# Mutating a minibinder against an N-acetyltransferase domain-containing protein

The target is an N-acetyltransferase domain-containing protein.

Target sequence: MINIRKSHREDGDRVLEIWRNAVLATHDFLSPTDYAEITGEVRDFLPDAPLLLAVDENDRPLGFMLLNDSHMEALFIDPAHHGKGIGRGLVEYALGLSPFLTTDVNEQNEQASAFYLHLGFVKTGRSEQDGQGRPYPLLHLQFRAQRSI

Starting binder sequence: MSEAEIKYKVVNFLIENGPSKLREYAKENGIELSEETIEDYIEKFFKFMSSAPFGFKYSKRRLQ

Computed backbone of the complex, before any changes:
């Protein structure tokens, strides 16, 4: 049984563990230098961020998202728990709060874009660089309510 | 209030509201921050929010 709840400060170490496991599994396109810089930036803030967590029956976090109004800034699922519908559950929770949901995904992370397209997101744009000017293009995605139930 | 509790409140505020009212927020909540510390939080905030989310779970069920 998977429940969704808001994060607390005490979840911070587990949240970082999920982030690290997920990125190591899916982002081999990052240079070691960029990975180290991003890790530092994430470690400084993510444990204290106001996240929505998917938790198991023992209240252990299995995945999380950072939802800022109608924009999903981040979605990460512990790869040890793939195949349990956790990512879909978090996105559906966000859609229950607003029918207008957007997110960005690294173009080089084709599995993530396929996931979003399957759920009913469409590409609305592209940036050549990330928010700090690193050469990792982003796809801009928007949920289209009429293409998903 | 501990340093960890202060950081939690400041980071939550920054993510929910952005940096422009941080000094006002700190004053209203009795949080004493040096100007150097405020600028450090704001710099780290922008770096964090500008890091593209760099992970997505690998999913295979119906792509879950």
């Amino acid at each position: 049984m998977i429940n969704i709840r808001k994060s607390h400060r005490e979840d911070g170490d587990r949240v970082l563990e999920i982030w690290r496991n997920a990125v190591l599994a899916t982002h081999d396109f990052l240079s070691p230098t960029d990975y180290a810089e991003i890790t530092g930036e994430v470690r400084d803030f993510l444990p204290d961020a106001p996240l929505l967590l998917a938790v198991d029956e023992n209240d252990r976090p299995l995945g999380f998202m950072l939802l800022n109004d109608s924009h999903m800034e981040a979605l990460f699922i512990d790869p040890a728990h793939h195949g349990k519908g956790i990512g879909r559950g978090l996105v559906e929770y966000a859609l229950g709060l607003s029918p207008f949901l957007t997110t960005d995904v690294n173009e080089q992370n084709e599995q993530a874009s396929a996931f979003y397209l399957h759920l009913g997101f469409v590409k609305t744009g592209r940036s050549e660089q990330d928010g700090q000017g690193r050469p990792y293009p982003l796809l801009h995605l928007q949920f289209r309510a009429q293409r998903s139930i | 209030m501990s340093e960890a509790e202060i950081k939690y409140k400041v980071v939550n505020f920054l993510i929910e509201n952005g940096p422009s009212k941080l000094r006002e927020y700190a004053k209203e909540n009795g949080i004493e921050l040096s100007e150097e510390t405020i600028e450090d939080y704001i710099e780290k905030f922008f770096k964090f929010m500008s890091s593209a989310p760099f992970g997505f779970k690998y999913s295979k069920r119906r792509l879950q």

Every structure and binding outcome here comes from computation, not experiment.

## 1. F45M, in the binder's third helix

Is F45M predicted to improve the fit with the target? No, modelled binding worsens greatly. The binder's Phe45 lies against the target's own Phe45, and with methionine no reliable bound arrangement emerges. A flexible chain probably cannot replace the broad, flat contact of an aromatic ring.

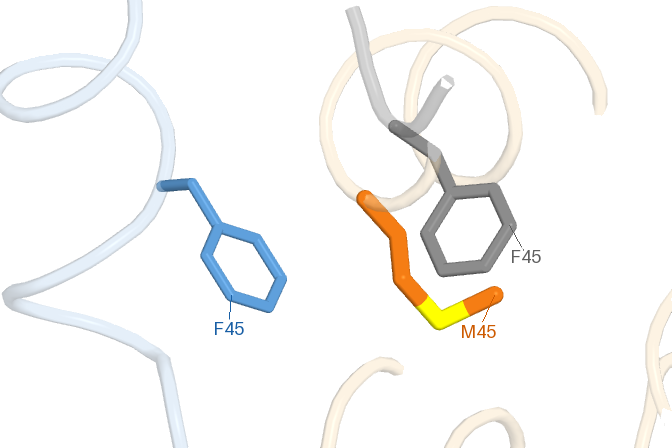
The F45M site beside target Phe45, with the old side chain gray, the new one orange and target residues blue. Here and below, any dashes link polar atoms that lie close in one sampled model; the description keeps to bonds found in a majority of the models.

## 2. K47N, in the third helix

Which way is K47N expected to shift affinity? Downward. The binder's Lys47 rests on the target's Glu41 and hydrogen bonds through its backbone to Gln132. The asparagine variant has no dependable docking position. Shorter and uncharged, asparagine may be a poorer neighbor for the acidic Glu41.

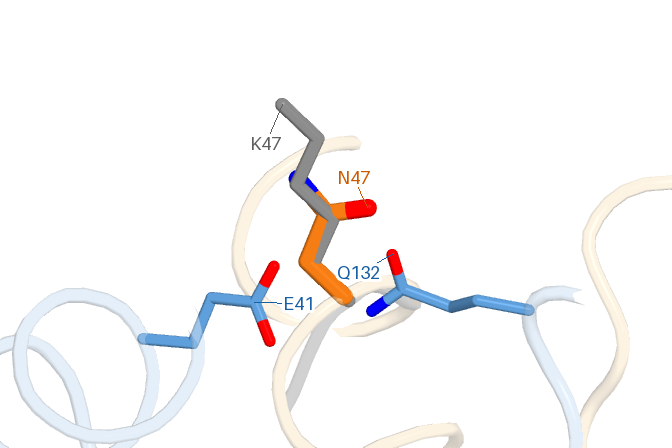
K47N with target Glu41 and Gln132.

## 3. S51L, in the loop after the third helix

Is the S51L variant predicted to bind more strongly? No, it comes out far weaker. The binder's Ser51 hydrogen bonds to the target's Glu41, while the leucine variant cannot be placed with confidence. Leucine lacks the hydroxyl and may be too bulky for this spot.

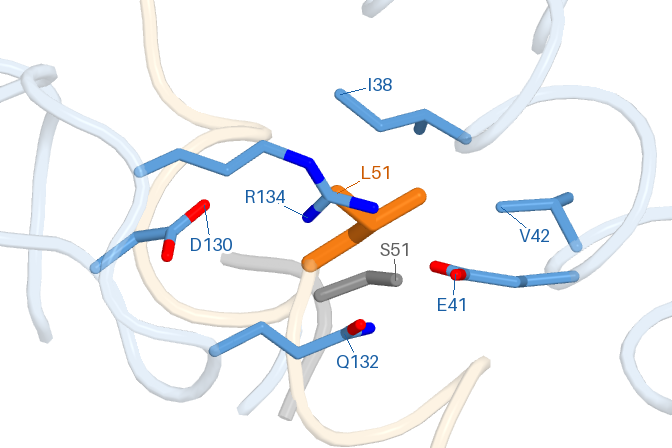
S51L laid onto the earlier pose, near target Ile38, Glu41 and Gln132.

## 4. F48T, in the third helix

How would you describe the modelled impact of F48T on binding? Strongly negative. The binder's Phe48 covers a hydrophobic patch formed by the target's Val42, Phe45, Leu46 and Leu66. With threonine, the model settles on no convincing complex, presumably because a small, partly polar side chain cannot fill in for the ring.

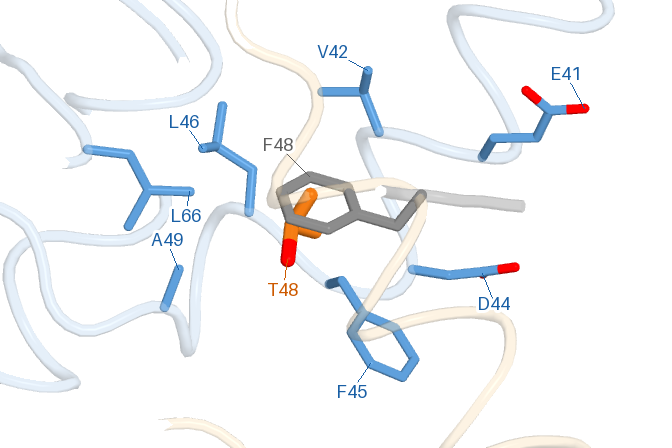
F48T laid onto the earlier pose, among target Val42, Phe45, Leu46 and Leu66.

## 5. E5D, in the first helix

Does E5D improve the computed fit with the target? Yes, predicted binding improves. The binder's Glu5 has no lasting partner, whereas Asp5 forms a salt bridge with the target's Arg9. The shorter chain seems to position the same charge better, although the binder's Ser50 loses contact with target Gln132. E5D joins the parent sequence, the best design so far and the basis for the next step.

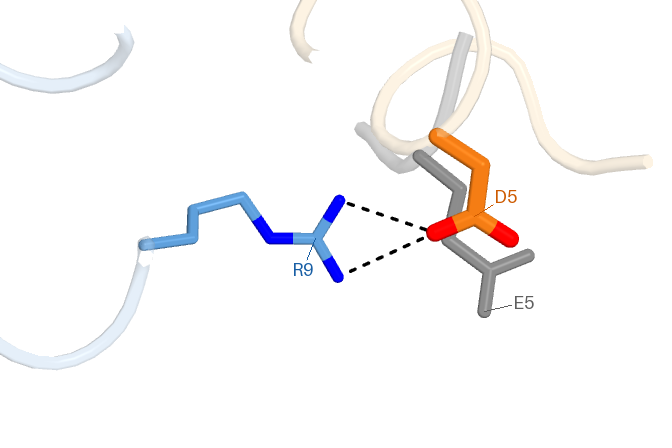
E5D with target Arg9.

## 6. A52I, in the loop after the third helix

Predict the direction in which A52I moves affinity. Neither direction; it is likely about unchanged. The binder's Ala52 touches the target's Asp130, while Ile52 reaches Val42 and Ala74 in a shifted pose. The binder gains contacts with target Phe45 and Ile38, but loses backbone hydrogen bonds to Gly131 and Gln132, and its Phe54 leaves Ala74. Gains and losses appear to cancel, and Ala52 stays.

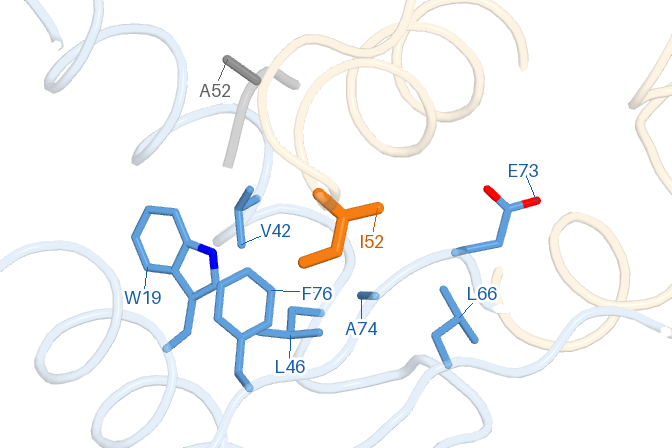
A52I near target Val42 and Ala74, with the old binder laid onto the new pose.

## 7. F54A, in the same loop

Should we expect F54A to make a stronger binder? No, the prediction is for a much weaker one. The binder's Phe54 nestles against the target's Val42, Ala74 and Phe76, which alanine only grazes. The binder's Phe48 also loses contact with Leu66. Removing the ring likely leaves a hydrophobic hollow unfilled.

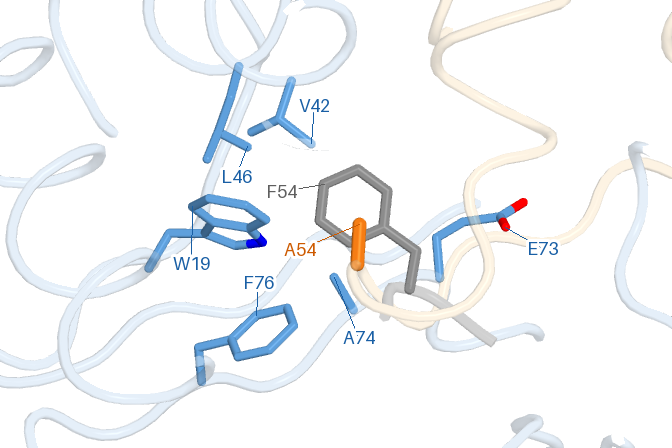
F54A among target Trp19, Val42, Ala74 and Phe76.

## 8. E16D, in the first helix

What is the likely impact of E16D on binding? Negative. The binder's Glu16 leans on the target's Pro50, which aspartate hardly reaches. The pose shifts: the binder's loop region gains contacts with target Gln132 and Leu30 but loses others with Asp130, Ile38 and Ala74. Since the charge is unchanged, glutamate's extra length is probably what helps.

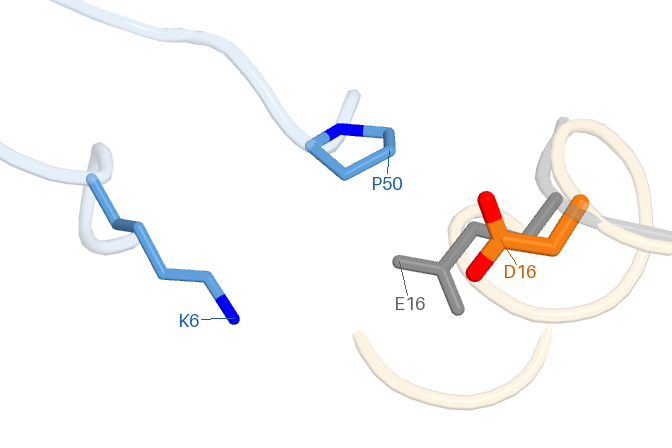
E16D with target Lys6 and Pro50.

## 9. K7I, in the first helix

Does K7I improve modelled complementarity at the interface? No, predicted binding deteriorates sharply. The binder's Lys7 forms a salt bridge with the target's Asp48 and a hydrogen bond to the backbone of Asp44. Isoleucine's side chain can make neither, which may be why no trustworthy pose is found.

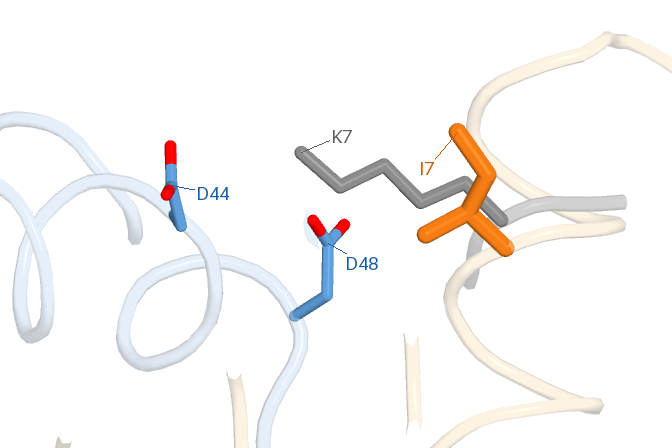
K7I laid onto the earlier pose, beside target Asp44 and Asp48.

## 10. Y8R, in the first helix

In which direction does Y8R shift predicted affinity? It drops. The binder's Tyr8 lies across the target's His8, Arg9 and Asp48, while arginine merely brushes these and Ser7. The binder's Ile15 gains a backbone hydrogen bond to target Asn68, but Glu16 leaves Pro50. This surface seems to suit a flat ring better than a flexible polar chain.

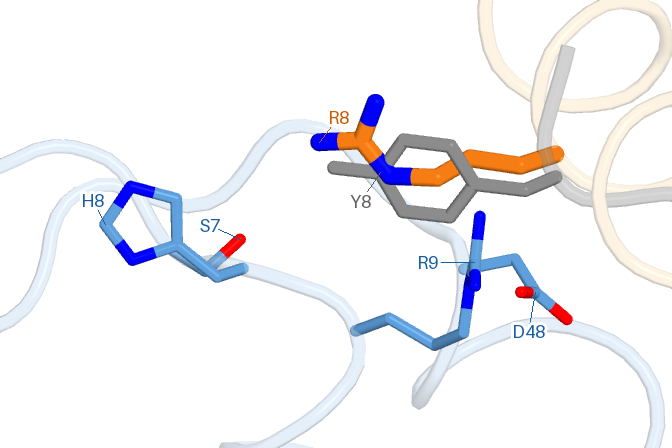
Y8R with target Ser7, His8, Arg9 and Asp48.

## 11. A4T, in the first helix

Is the A4T variant a stronger binder in the model? No, it is predicted to be weaker. The binder's Ala4 hydrogen bonds through its backbone to the target's Arg9. Threonine presses against Arg9 instead, and the salt bridge from the binder's Asp5 disappears. The branched side chain may crowd the arginine away from its polar partners.

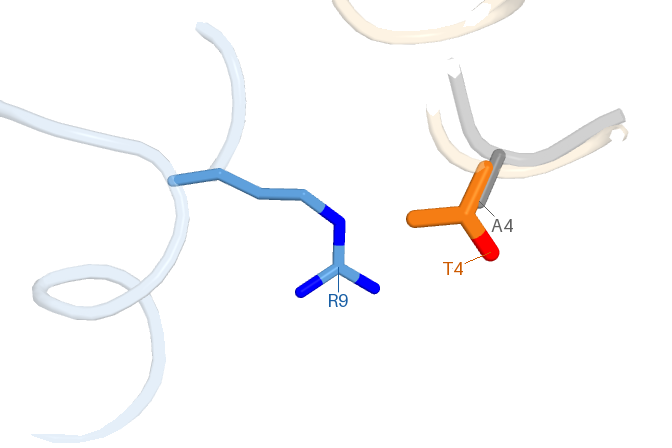
A4T with target Arg9.

## 12. Y8Q, in the first helix

How is Y8Q expected to affect binding? Very negatively. Glutamine replaces the binder ring that covers the target's His8, Arg9 and Asp48, and the complex can no longer be modelled with confidence. It adds no positive charge near Arg9, so the missing ring is the likelier problem shared by both Tyr8 mutations.

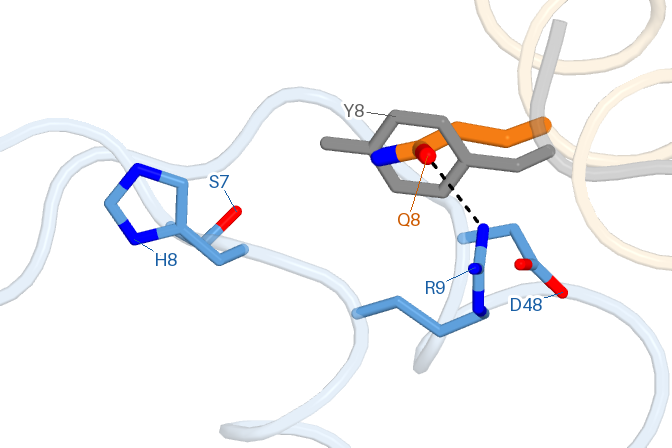
Y8Q with target Ser7, His8, Arg9 and Asp48.

## 13. N12Q, in the first helix

Is N12Q predicted to give a better fit to the target? Yes, computed binding improves. Like the binder's Asn12, Gln12 hydrogen bonds to the backbone of the target's Asp48 and rests on Pro50. The unchanged contacts do not explain the gain, though a longer chain might ease the bond's geometry. N12Q joins E5D in the parent sequence.

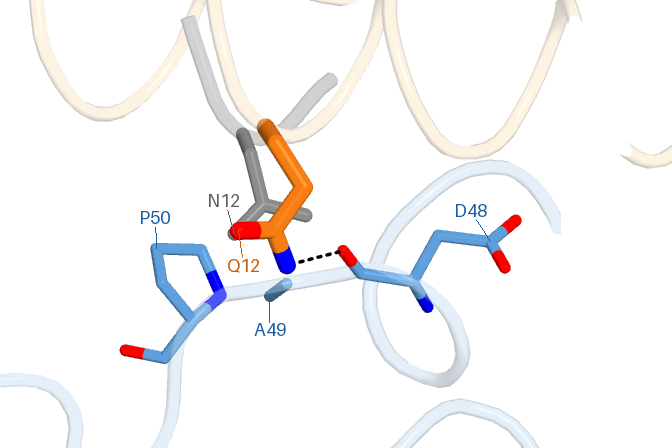
N12Q with target Asp48, Ala49 and Pro50.

## 14. F56G, in the loop after the third helix

Which way would you predict F56G moves affinity? Neither way; it likely stays about level. The binder's Phe56 sits against the target's Leu66, Glu73 and Ala74, while glycine only skims His71, Glu73 and Asp104. The contacts do not reveal why losing this ring costs so little. The parent sequence keeps Phe56.

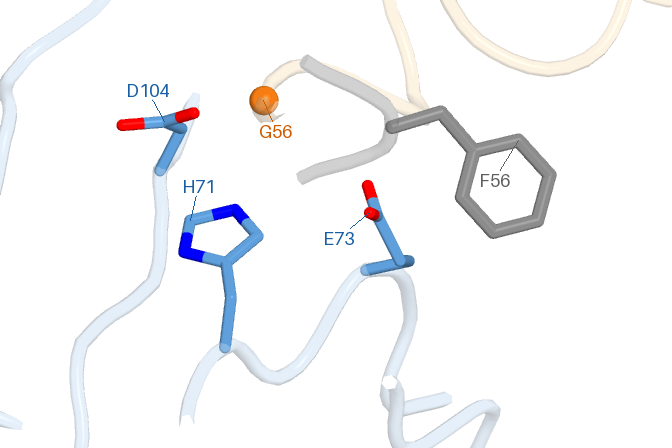
F56G near target His71, Glu73 and Asp104, with the old binder laid onto the new pose.

## 15. S51E, in the same loop

Is the S51E variant expected to bind more tightly? No, it is predicted to be far weaker. The binder's Ser51 hydrogen bonds to the target's Glu41. Glutamate instead gains a salt bridge with Arg134 and a hydrogen bond to Gln132, but brings its negative charge close to Glu41 and Asp130. The binder's Phe54 also trades target Phe76 for His27 and Ile38. Repulsion probably contributes, and the leucine result suggests that size matters too.

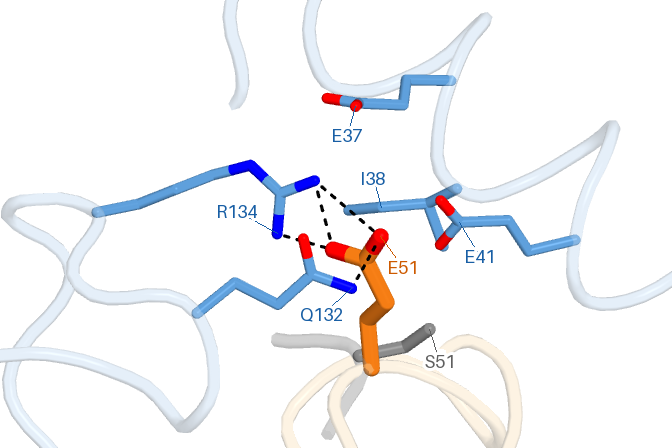
S51E with target Ile38, Glu41, Gln132 and Arg134.

## 16. K57R, farther along the loop

How would you describe the computed effect of K57R on binding? Positive, most likely. The binder's Lys57 touches the target's Leu138 and His140, whereas Arg57 moves to His71. Arginine's flat guanidinium group may sit well against a histidine ring, though the contacts alone do not settle the reason. K57R is carried into the parent sequence.

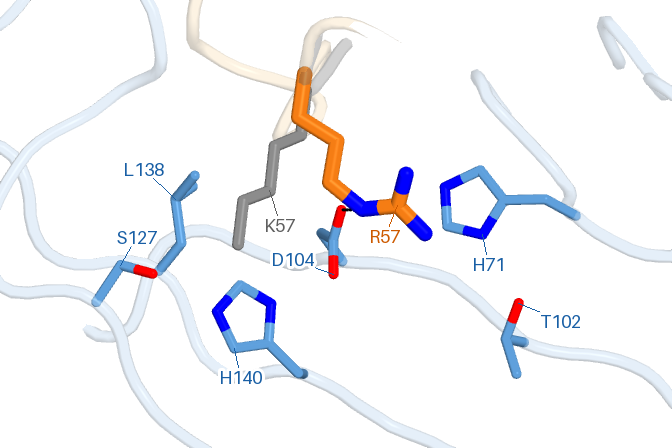
K57R with target His71, Leu138 and His140.

## 17. F48M, in the third helix

Does F48M improve the modelled fit at the interface? No, predicted binding falls steeply. In the parent sequence, Phe48 covers the target's Val42, Phe45 and Leu46, and the methionine variant yields no credible pose. Together with the threonine result, this suggests that the patch needs the ring's size and shape as well as a hydrophobic partner.

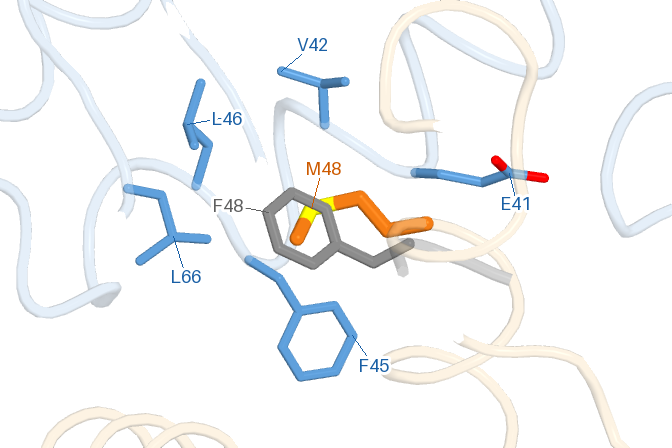
F48M among target Val42, Phe45, Leu46 and Leu66.

## 18. S59K, near the binder's C-terminus

Predict how S59K shifts affinity for the target. Downward; affinity likely drops. The binder's Ser59 has no consistent target contact, and lysine makes only a glancing one with Gly131. Far away, the binder's Ala4 gains a backbone hydrogen bond to target Arg9. Neither change explains the decline, and Ser59 stays.

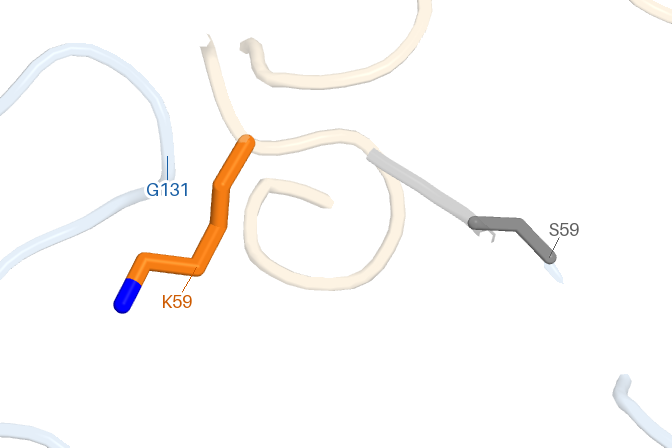
S59K near target Gly131, with the old binder laid onto the new pose.

## What the predictions favor

The best design combines E5D, N12Q and K57R. Its interface is modelled with confidence, and its predicted binding is far better than that of the starting design.

Final binder sequence: MSEADIKYKVVQFLIENGPSKLREYAKENGIELSEETIEDYIEKFFKFMSSAPFGFRYSKRRLQ

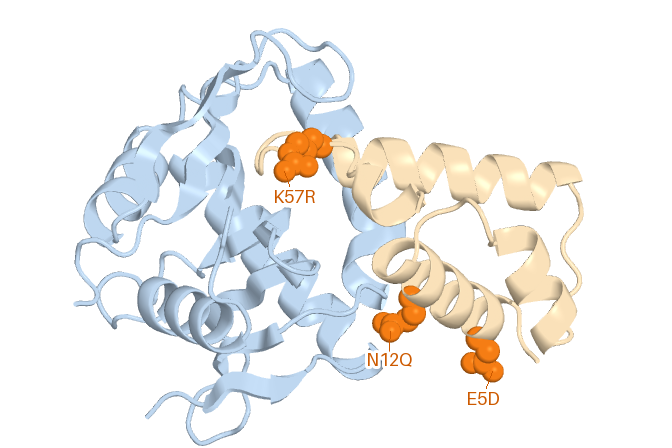
The final complex, with the target pale blue, the binder pale orange and the mutated side chains as orange spheres.

The predictions favor aromatic rings at four binder positions: Phe45 against the target's Phe45, Phe48 over Val42, Phe45 and Leu46, Phe54 against Ala74 and Phe76, and Tyr8 across Arg9 and Asp48. Every replacement tried at these sites lowers predicted binding. Phe56, by contrast, appears dispensable.

Around these rings, the models prefer polar side chains of suitable charge and reach. The binder's Asp5 pairs with target Arg9, and its Lys7 with Asp48. Gln12 bonds to the backbone of Asp48, Glu16 reaches Pro50, Lys47 lies along Glu41, and Arg57 meets His71.

They also favor keeping the binder's Ala4, Ser51 and Ser59 small, while position 52 tolerates isoleucine without benefit. The changes to avoid are removing the four key rings, shortening Glu16, replacing Lys7 or Lys47 with shorter uncharged residues, and putting an acidic side chain between the target's Glu41 and Asp130.